# Designing a minibinder for a helix-turn-helix regulator

A surface built largely from loops poses a mixed chemical problem: a binder must cover exposed nonpolar side chains while satisfying the backbone groups and charges between them. Such a site occurs on the target considered here, a helix-turn-helix transcriptional regulator from Alcaligenaceae, or possibly one domain of it.

Target sequence: MNVTHTAAAGRAFTGRGPVDAIRPEGLYRWKEFADRIPYSRETWRQRVNAGTAPKPAQQTGACTAWRGQDLLDWLADPMGYKAPSPETA

Starting minibinder, 88 residues: SFFGISEKTYERLKKKFEELAEELKKKTGKGPSEEEINRFINFLAFYAKNKEKLLKVLEDLKNDPKIGEFVKLASELIKKNYDEIFSD

Predicted complex (target, then binder):
Amino acid sequence: MNVTHTAAAGRAFTGRGPVDAIRPEGLYRWKEFADRIPYSRETWRQRVNAGTAPKPAQQTGACTAWRGQDLLDWLADPMGYKAPSPETA
Amino acid sequence: SFFGISEKTYERLKKKFEELAEELKKKTGKGPSEEEINRFINFLAFYAKNKEKLLKVLEDLKNDPKIGEFVKLASELIKKNYDEIFSD
Repeated sequence: MNVTHTAAAGRAFTGRGPVDAIRPEGLYRWKEFADRIPYSRETWRQRVNAGTAPKPAQQTGACTAWRGQDLLDWLADPMGYKAPSPETA
Repeated sequence: SFFGISEKTYERLKKKFEELAEELKKKTGKGPSEEEINRFINFLAFYAKNKEKLLKVLEDLKNDPKIGEFVKLASELIKKNYDEIFSD
């Protein structure tokens, strides 16, 4: 199997359910990482709004996704995590 | 995969946490679901090999308004039984 066929098969497996591992360069929707978050979706939203969980890297229409590096940073120190301040204060 | 803990450790945690959740529900009318327990175990697995960090994460989670009561019970259970639970 050449690389192009492997890449196409890999694409078909993404974004459907929990991922095995969060990669720094990936983009992940809630359902893909929620199985390792101790909060409900609503509590996670509240923590995002409060700056104690990462802001989504992509939030357009019905698509909300988090950068893998930001999720890994939060997991490394979930109680000490602080989201960056807004660019314009 | 069980996020860096053995299947045996996962099952020990799950059995103990389900028992805690049932007792909490009997006393207060509230308790985590099976899905919430599974997510909690998956979360704790990230810290399982460092007892001090595991206990610190649990201490901070006790203040969570939604899961804090359960976390208080789980923290005491882990403190008393860490070596048994994480024996492999």

All structures and binding outcomes described here were computed rather than measured.

In the starting model, Phe43 of the binder's second helix lay against target Pro38, Trp74, Leu75 and Pro78. Around it, binder Arg39, Asn42, Tyr47 and Lys53 formed hydrogen bonds to the target backbone. Each trial was compared with the parent, the best design up to that point. Residues belong to the binder unless identified as the target's.

## Trial 1: Asp60→Ser

Asp60, in helix 3, rested against target Met79. Shortening it to serine was predicted to weaken binding. Ser60 kept that contact, so the contacts alone did not explain the decline.

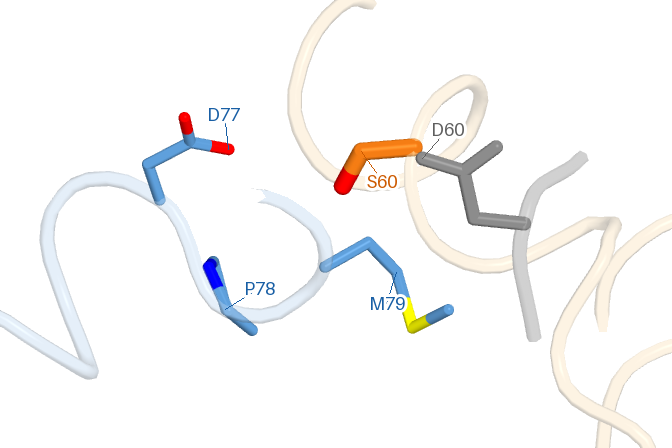
Asp60→Ser near target Asp77, Pro78 and Met79, with the old side chain gray, the new one orange and target residues blue. Here and below, any dashes link polar atoms that lie close in one sampled model; the text goes by what most predictions agree on, which may be fewer bonds.

## Trial 2: Arg39→Phe and Asp60→Tyr

Arg39, in helix 2, touched target Ala34 and Asp35 and hydrogen-bonded to the backbone of target Ile37. It became phenylalanine, while Asp60, beside target Met79, became tyrosine. Predicted affinity fell sharply, and no reliable complex emerged. Losing arginine's hydrogen-bond donors may have contributed.

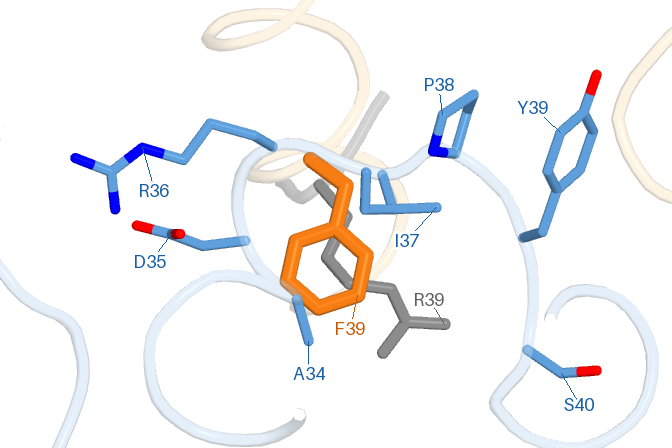
Arg39→Phe beside target residues Ala34 through Ser40.

## Trial 3: Phe3→Val and Asp60→Trp

Valine replaced Phe3, a loop residue against target Arg36, and tryptophan replaced Asp60 at target Met79. Predicted affinity was essentially unchanged, and the parent was retained. In a shifted pose, Trp60 spread across target Tyr39, Arg47, Pro78 and Met79, whereas Val3 only grazed target Val19. Gains at one position may have offset losses at the other.

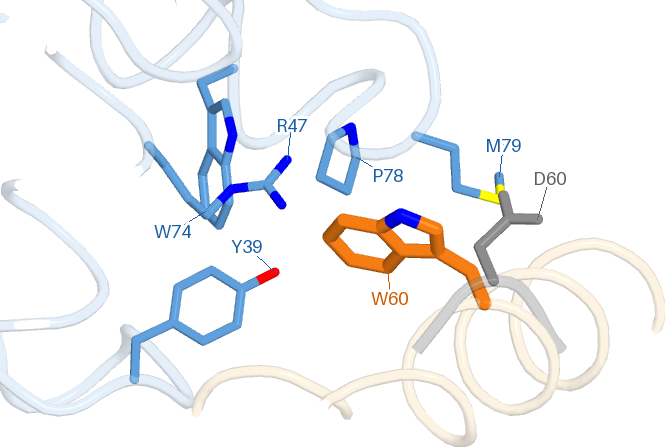
Asp60→Trp among target Tyr39, Arg47, Trp74, Pro78 and Met79.

## Trial 4: Asp64→Asn

The loop residue Asp64, which brushed target Tyr39 and Thr43, became its neutral amide. This substitution was expected to hurt. Asn64 brushed only target Tyr39, and such marginal contacts offered little explanation.

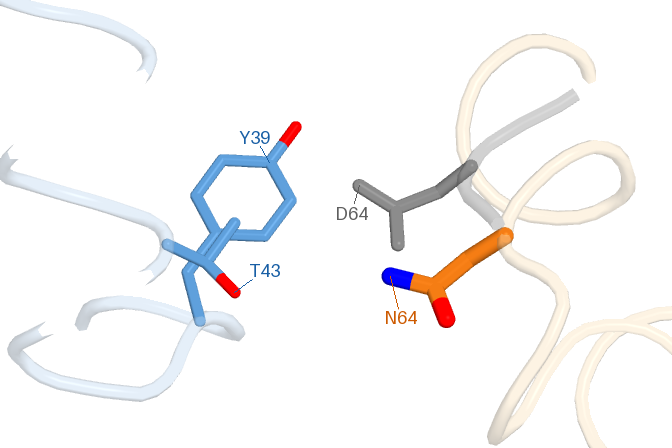
Asp64→Asn near target Tyr39 and Thr43.

## Trial 5: Arg39→Trp

Tryptophan replaced Arg39, the partner of the target Ile37 backbone. The variant was expected to be a weaker binder. It docked differently, with Trp39 against target Ala76 and hydrogen-bonded to target Asp77. The rigid indole probably could not reproduce arginine's fit along the original loop.

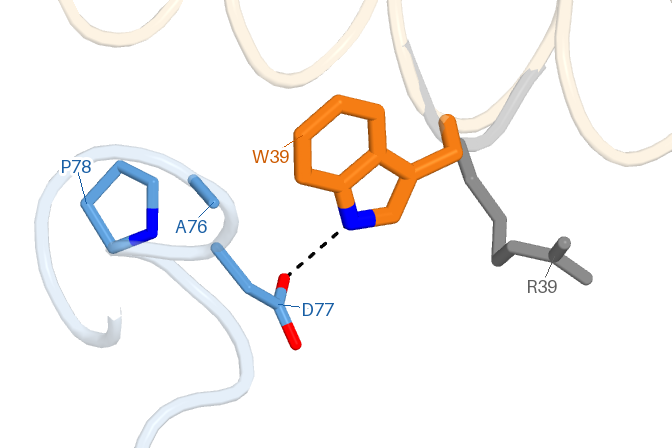
Arg39→Trp near target Ala76, Asp77 and Pro78, with the parent superimposed on the new pose.

## Trial 6: Phe3→Leu and Phe40→Gln

Phe3, against target Arg36, became leucine, and Phe40 of helix 2, which skimmed target Pro38, became glutamine. The pair was predicted to weaken binding greatly. Gln40 settled against target Pro38, but Leu3 had no persistent partner. Losing either aromatic ring could have been responsible.

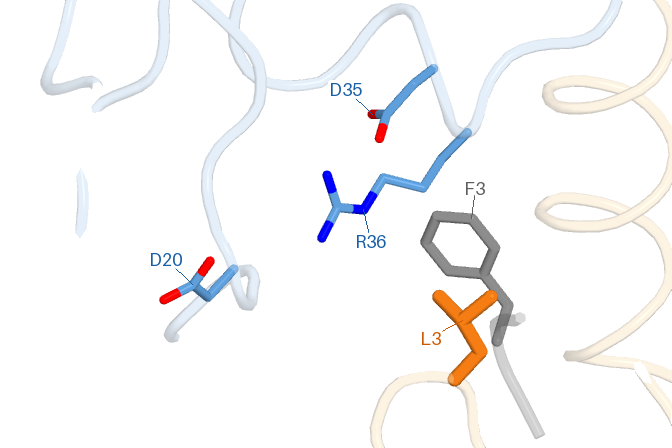
Phe3→Leu with target Asp20, Asp35 and Arg36.

## Trial 7: Asp60→Arg

Arginine reversed the charge of Asp60, beside target Met79. Predicted affinity fell steeply, although Arg60 still touched the methionine. Since serine had cost less, an electrostatic penalty was plausible, perhaps from target Arg47.

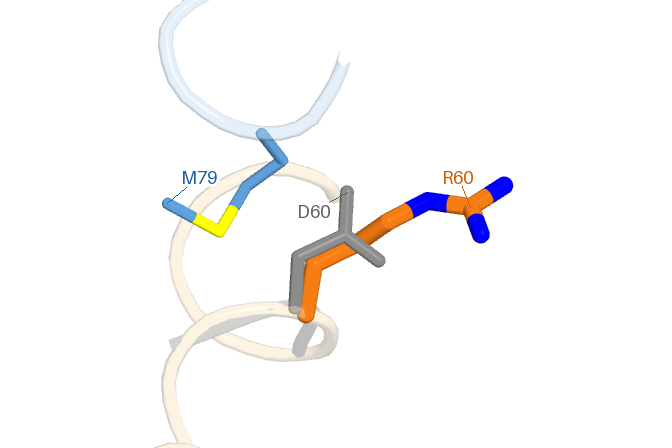
Asp60→Arg beside target Met79, with the parent superimposed on the new pose.

## Trial 8: Arg39→Lys and Asp60→Asn

Two conservative substitutions put lysine in place of Arg39, at the target Ile37 backbone, and asparagine in place of Asp60, at target Met79. Together they were expected to hurt. Lys39 hydrogen-bonded to the backbone of target Tyr39 instead, and binder Leu61 lost contact with that tyrosine. Similar chemistry had not preserved the geometry.

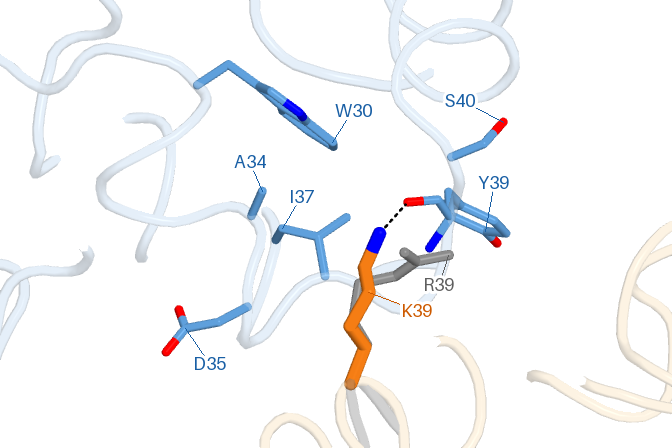
Arg39→Lys near target Asp35, Ile37 and Tyr39, with the parent superimposed on the new pose.

## Trial 9: Phe3→Val and Asn42→Asp

Asn42, in helix 2, hydrogen-bonded to the backbone of target Asp35 and, like Phe3, touched target Arg36. With aspartate at 42 and valine at 3, predicted affinity fell. The binder adopted another pose, placing Asp42 against target Met79 and leaving Val3 without a steady partner. Aspartate's side chain cannot donate a hydrogen bond, which may have encouraged the move.

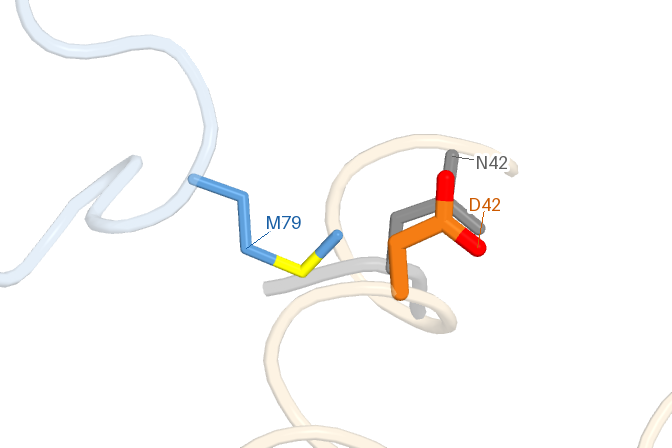
Asn42→Asp beside target Met79, with the parent superimposed on the new pose.

## Trial 10: Arg39→Tyr and Lys66→Tyr

Tyrosines replaced Arg39, which lay along target Ala34 and Asp35, and Lys66, a loop residue without lasting target contact. The result was expected to be a much weaker binder, and its placement was uncertain. This matched the other aromatics at position 39, although an effect of Tyr66 could not be excluded.

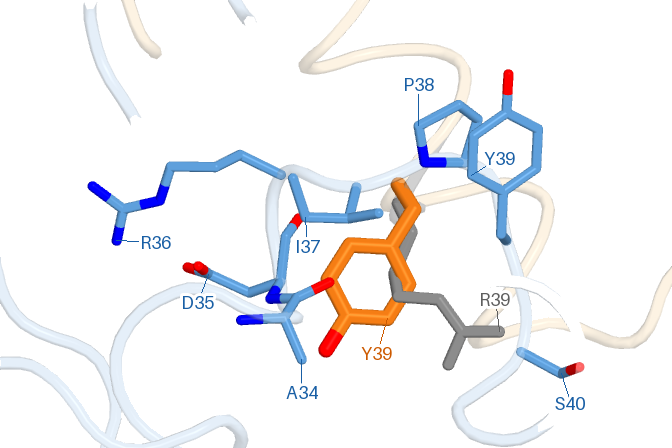
Arg39→Tyr beside target Ala34 through Ser40, with the variant superimposed on the parent's pose.

## Trial 11: Phe40→Met and Phe46→Tyr

In helix 2, Phe40, skimming target Pro38, became methionine, and Phe46, against target Arg36 and Leu75, became tyrosine. The combination was predicted to strengthen binding greatly, and it became the parent.

Both positions kept their partners, but Asp60 gained a hydrogen bond to target Tyr39 and a salt bridge to target Arg47. A flexible methionine or a more polar ring may have let helix 3 seat more favorably. Neither substitution was tested alone.

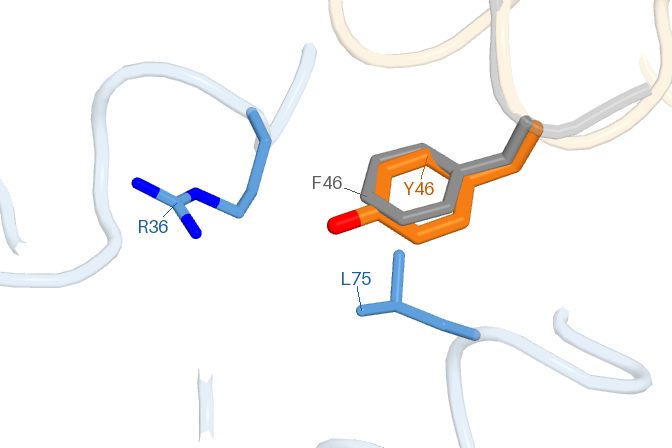
Phe46→Tyr beside target Arg36 and Leu75.

## Trial 12: Val57→Ala and Leu61→Ile

In helix 3, Val57 covered target Pro78, and Leu61 covered target Pro38 and Tyr39. With alanine and isoleucine in their places, predicted affinity dropped sharply. Ile61 kept its partners, but Ala57 only grazed target Met79. Phe43 and Tyr47 lost their packing against target Leu75, and Lys53 lost its hydrogen bond, suggesting that the altered side chains had supported their neighbors.

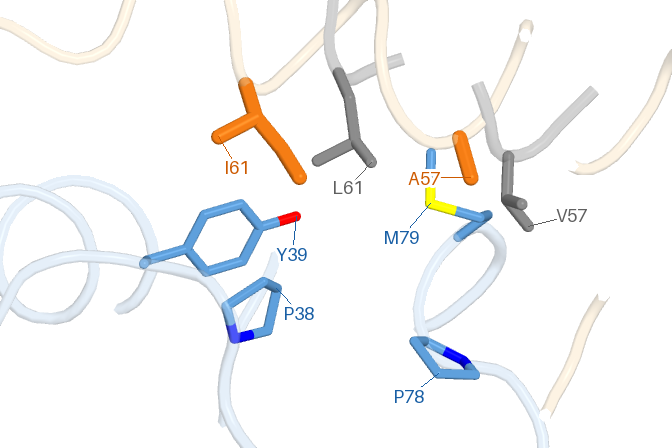
Val57→Ala and Leu61→Ile with target Pro38, Tyr39, Pro78 and Met79.

## Trial 13: Asn38→Ala and Lys53→Arg

Asn38 of helix 2, lightly touching target Asp35, became alanine. Lys53 of helix 3, hydrogen-bonded to the backbone of target Ala76, became arginine. These substitutions were predicted to weaken binding. Arg53 kept the bond, but the pose shifted, separating Phe3 from target Arg36 and breaking the bond between Arg39 and target Ile37. The cost may therefore have been indirect.

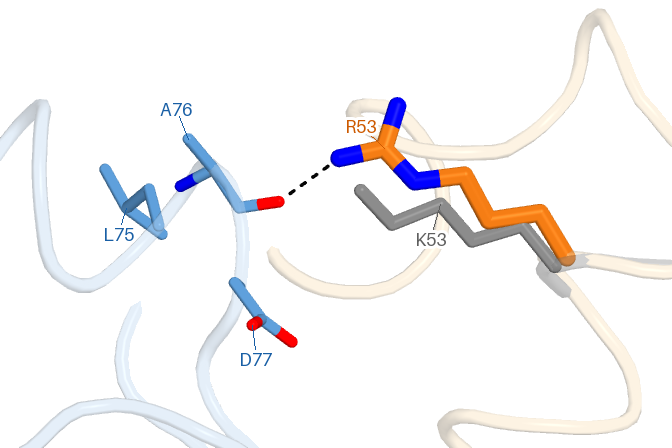
Lys53→Arg near target Leu75, Ala76 and Asp77, with the parent superimposed on the new pose.

## Trial 14: Phe3→Trp

Phe3, resting on target Arg36, was enlarged to tryptophan. Predicted affinity fell. Although tryptophan often stacks well with arginine, Trp3 made no stable target contact, perhaps because the loop could not position the larger ring.

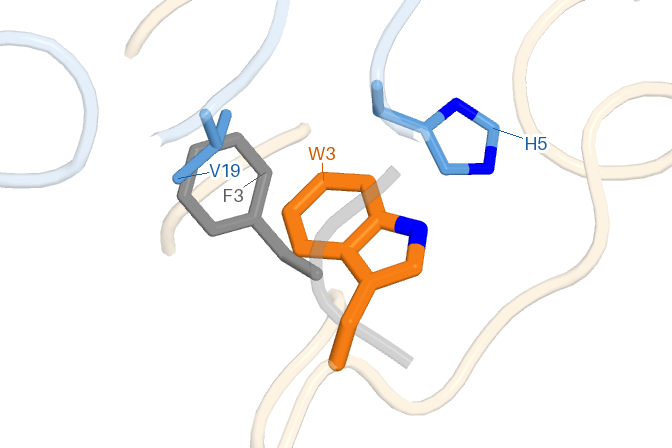
Phe3→Trp with target His5 and Val19, the parent superimposed on the new pose.

## Trial 15: Asn42→Arg

Arginine replaced Asn42, which bonded to the target Asp35 backbone beside target Arg36. This was expected to hurt severely, and no dependable pose was found. The position probably could not accommodate a long cation next to the target's own arginine.

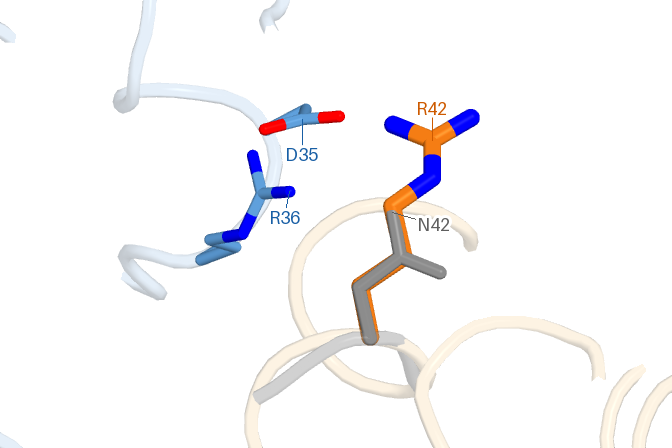
Asn42→Arg beside target Asp35 and Arg36.

## Trial 16: Phe3→His and Leu61→Ser

Histidine replaced Phe3 at target Arg36, and serine replaced Leu61 at target Pro38 and Tyr39. The variant was expected to be a far weaker binder and could not be placed with confidence. Both substitutions removed nonpolar surface, a plausible but unresolved cause.

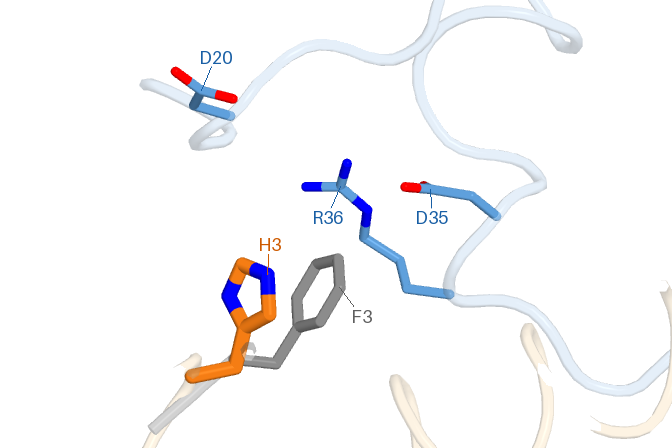
Phe3→His with target Asp20, Asp35 and Arg36, the variant superimposed on the parent's pose.

## Trial 17: Tyr46→His

Tyr46, against target Arg36 and Leu75, became histidine. Predicted affinity rose, and this variant became the parent. His46 kept both partners, while Asn42 lost its packing against target Asp35. A smaller polar ring may suit this boundary between charged and nonpolar surface, though the contacts showed no clear cause.

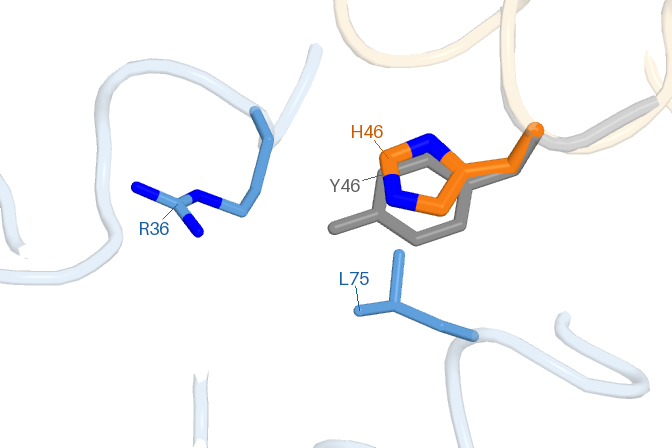
Tyr46→His beside target Arg36 and Leu75.

## Trial 18: Met40→Phe and Leu61→Tyr

Met40, now resting on target Pro38, reverted to phenylalanine, and Leu61, against target Pro38 and Tyr39, became tyrosine. The pair was predicted to weaken binding markedly. Tyr61 reached target Pro78 and Met79 and hydrogen-bonded to target Tyr39. However, Lys56 and Val57 lost packing contacts, and Asp60 lost its hydrogen bond and approached the like charge of target Asp77. Tyrosine may have crowded its neighbors, although the reversion could also have contributed.

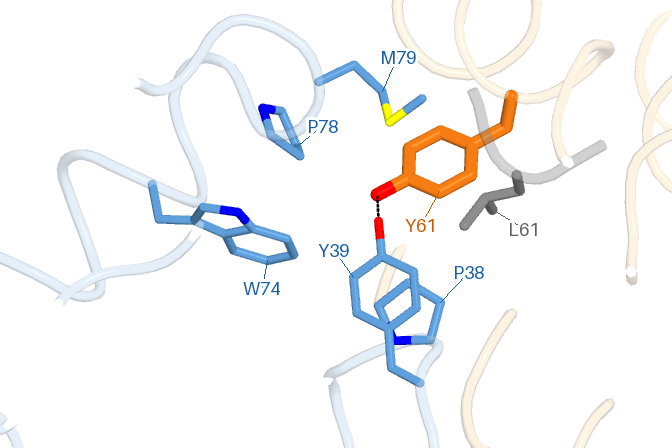
Leu61→Tyr among target Pro38, Tyr39, Trp74, Pro78 and Met79.

## The resulting design: Phe40→Met and Phe46→His

The best design came from trial 17. Its interface was modelled with confidence, and it was expected to be a much stronger binder than the starting design.

Final sequence: SFFGISEKTYERLKKKFEELAEELKKKTGKGPSEEEINRMINFLAHYAKNKEKLLKVLEDLKNDPKIGEFVKLASELIKKNYDEIFSD

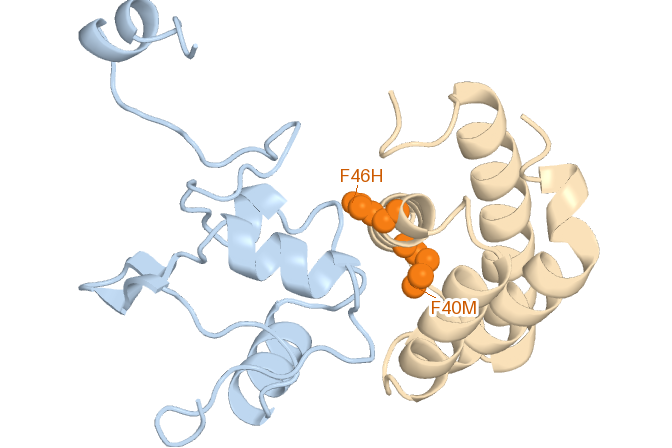
The final complex, with the target pale blue, the binder pale orange, and binder Met40 and His46 as orange spheres.

## What the target wants from a binder

The predictions favored a nonpolar center, with Phe43 against target Pro38, Trp74, Leu75 and Pro78, and moderately sized Met40, Val57 and Leu61 covering the prolines. Around it, Arg39, Asn42, Tyr47 and Lys53 supplied hydrogen bonds to the target backbone. Target Arg36 was best served by phenylalanine at position 3 and histidine at 46, while an acidic Asp60 complemented target Tyr39 and Arg47.

The predictions disfavored aromatics at 39, charges at 42, arginine or serine at 60, tryptophan at 3, and reshaped side chains at 57 and 61, although several of these lessons rested on paired substitutions. Overall, they favored side chains that fitted together over bulkier ones that added contacts at their neighbors' expense.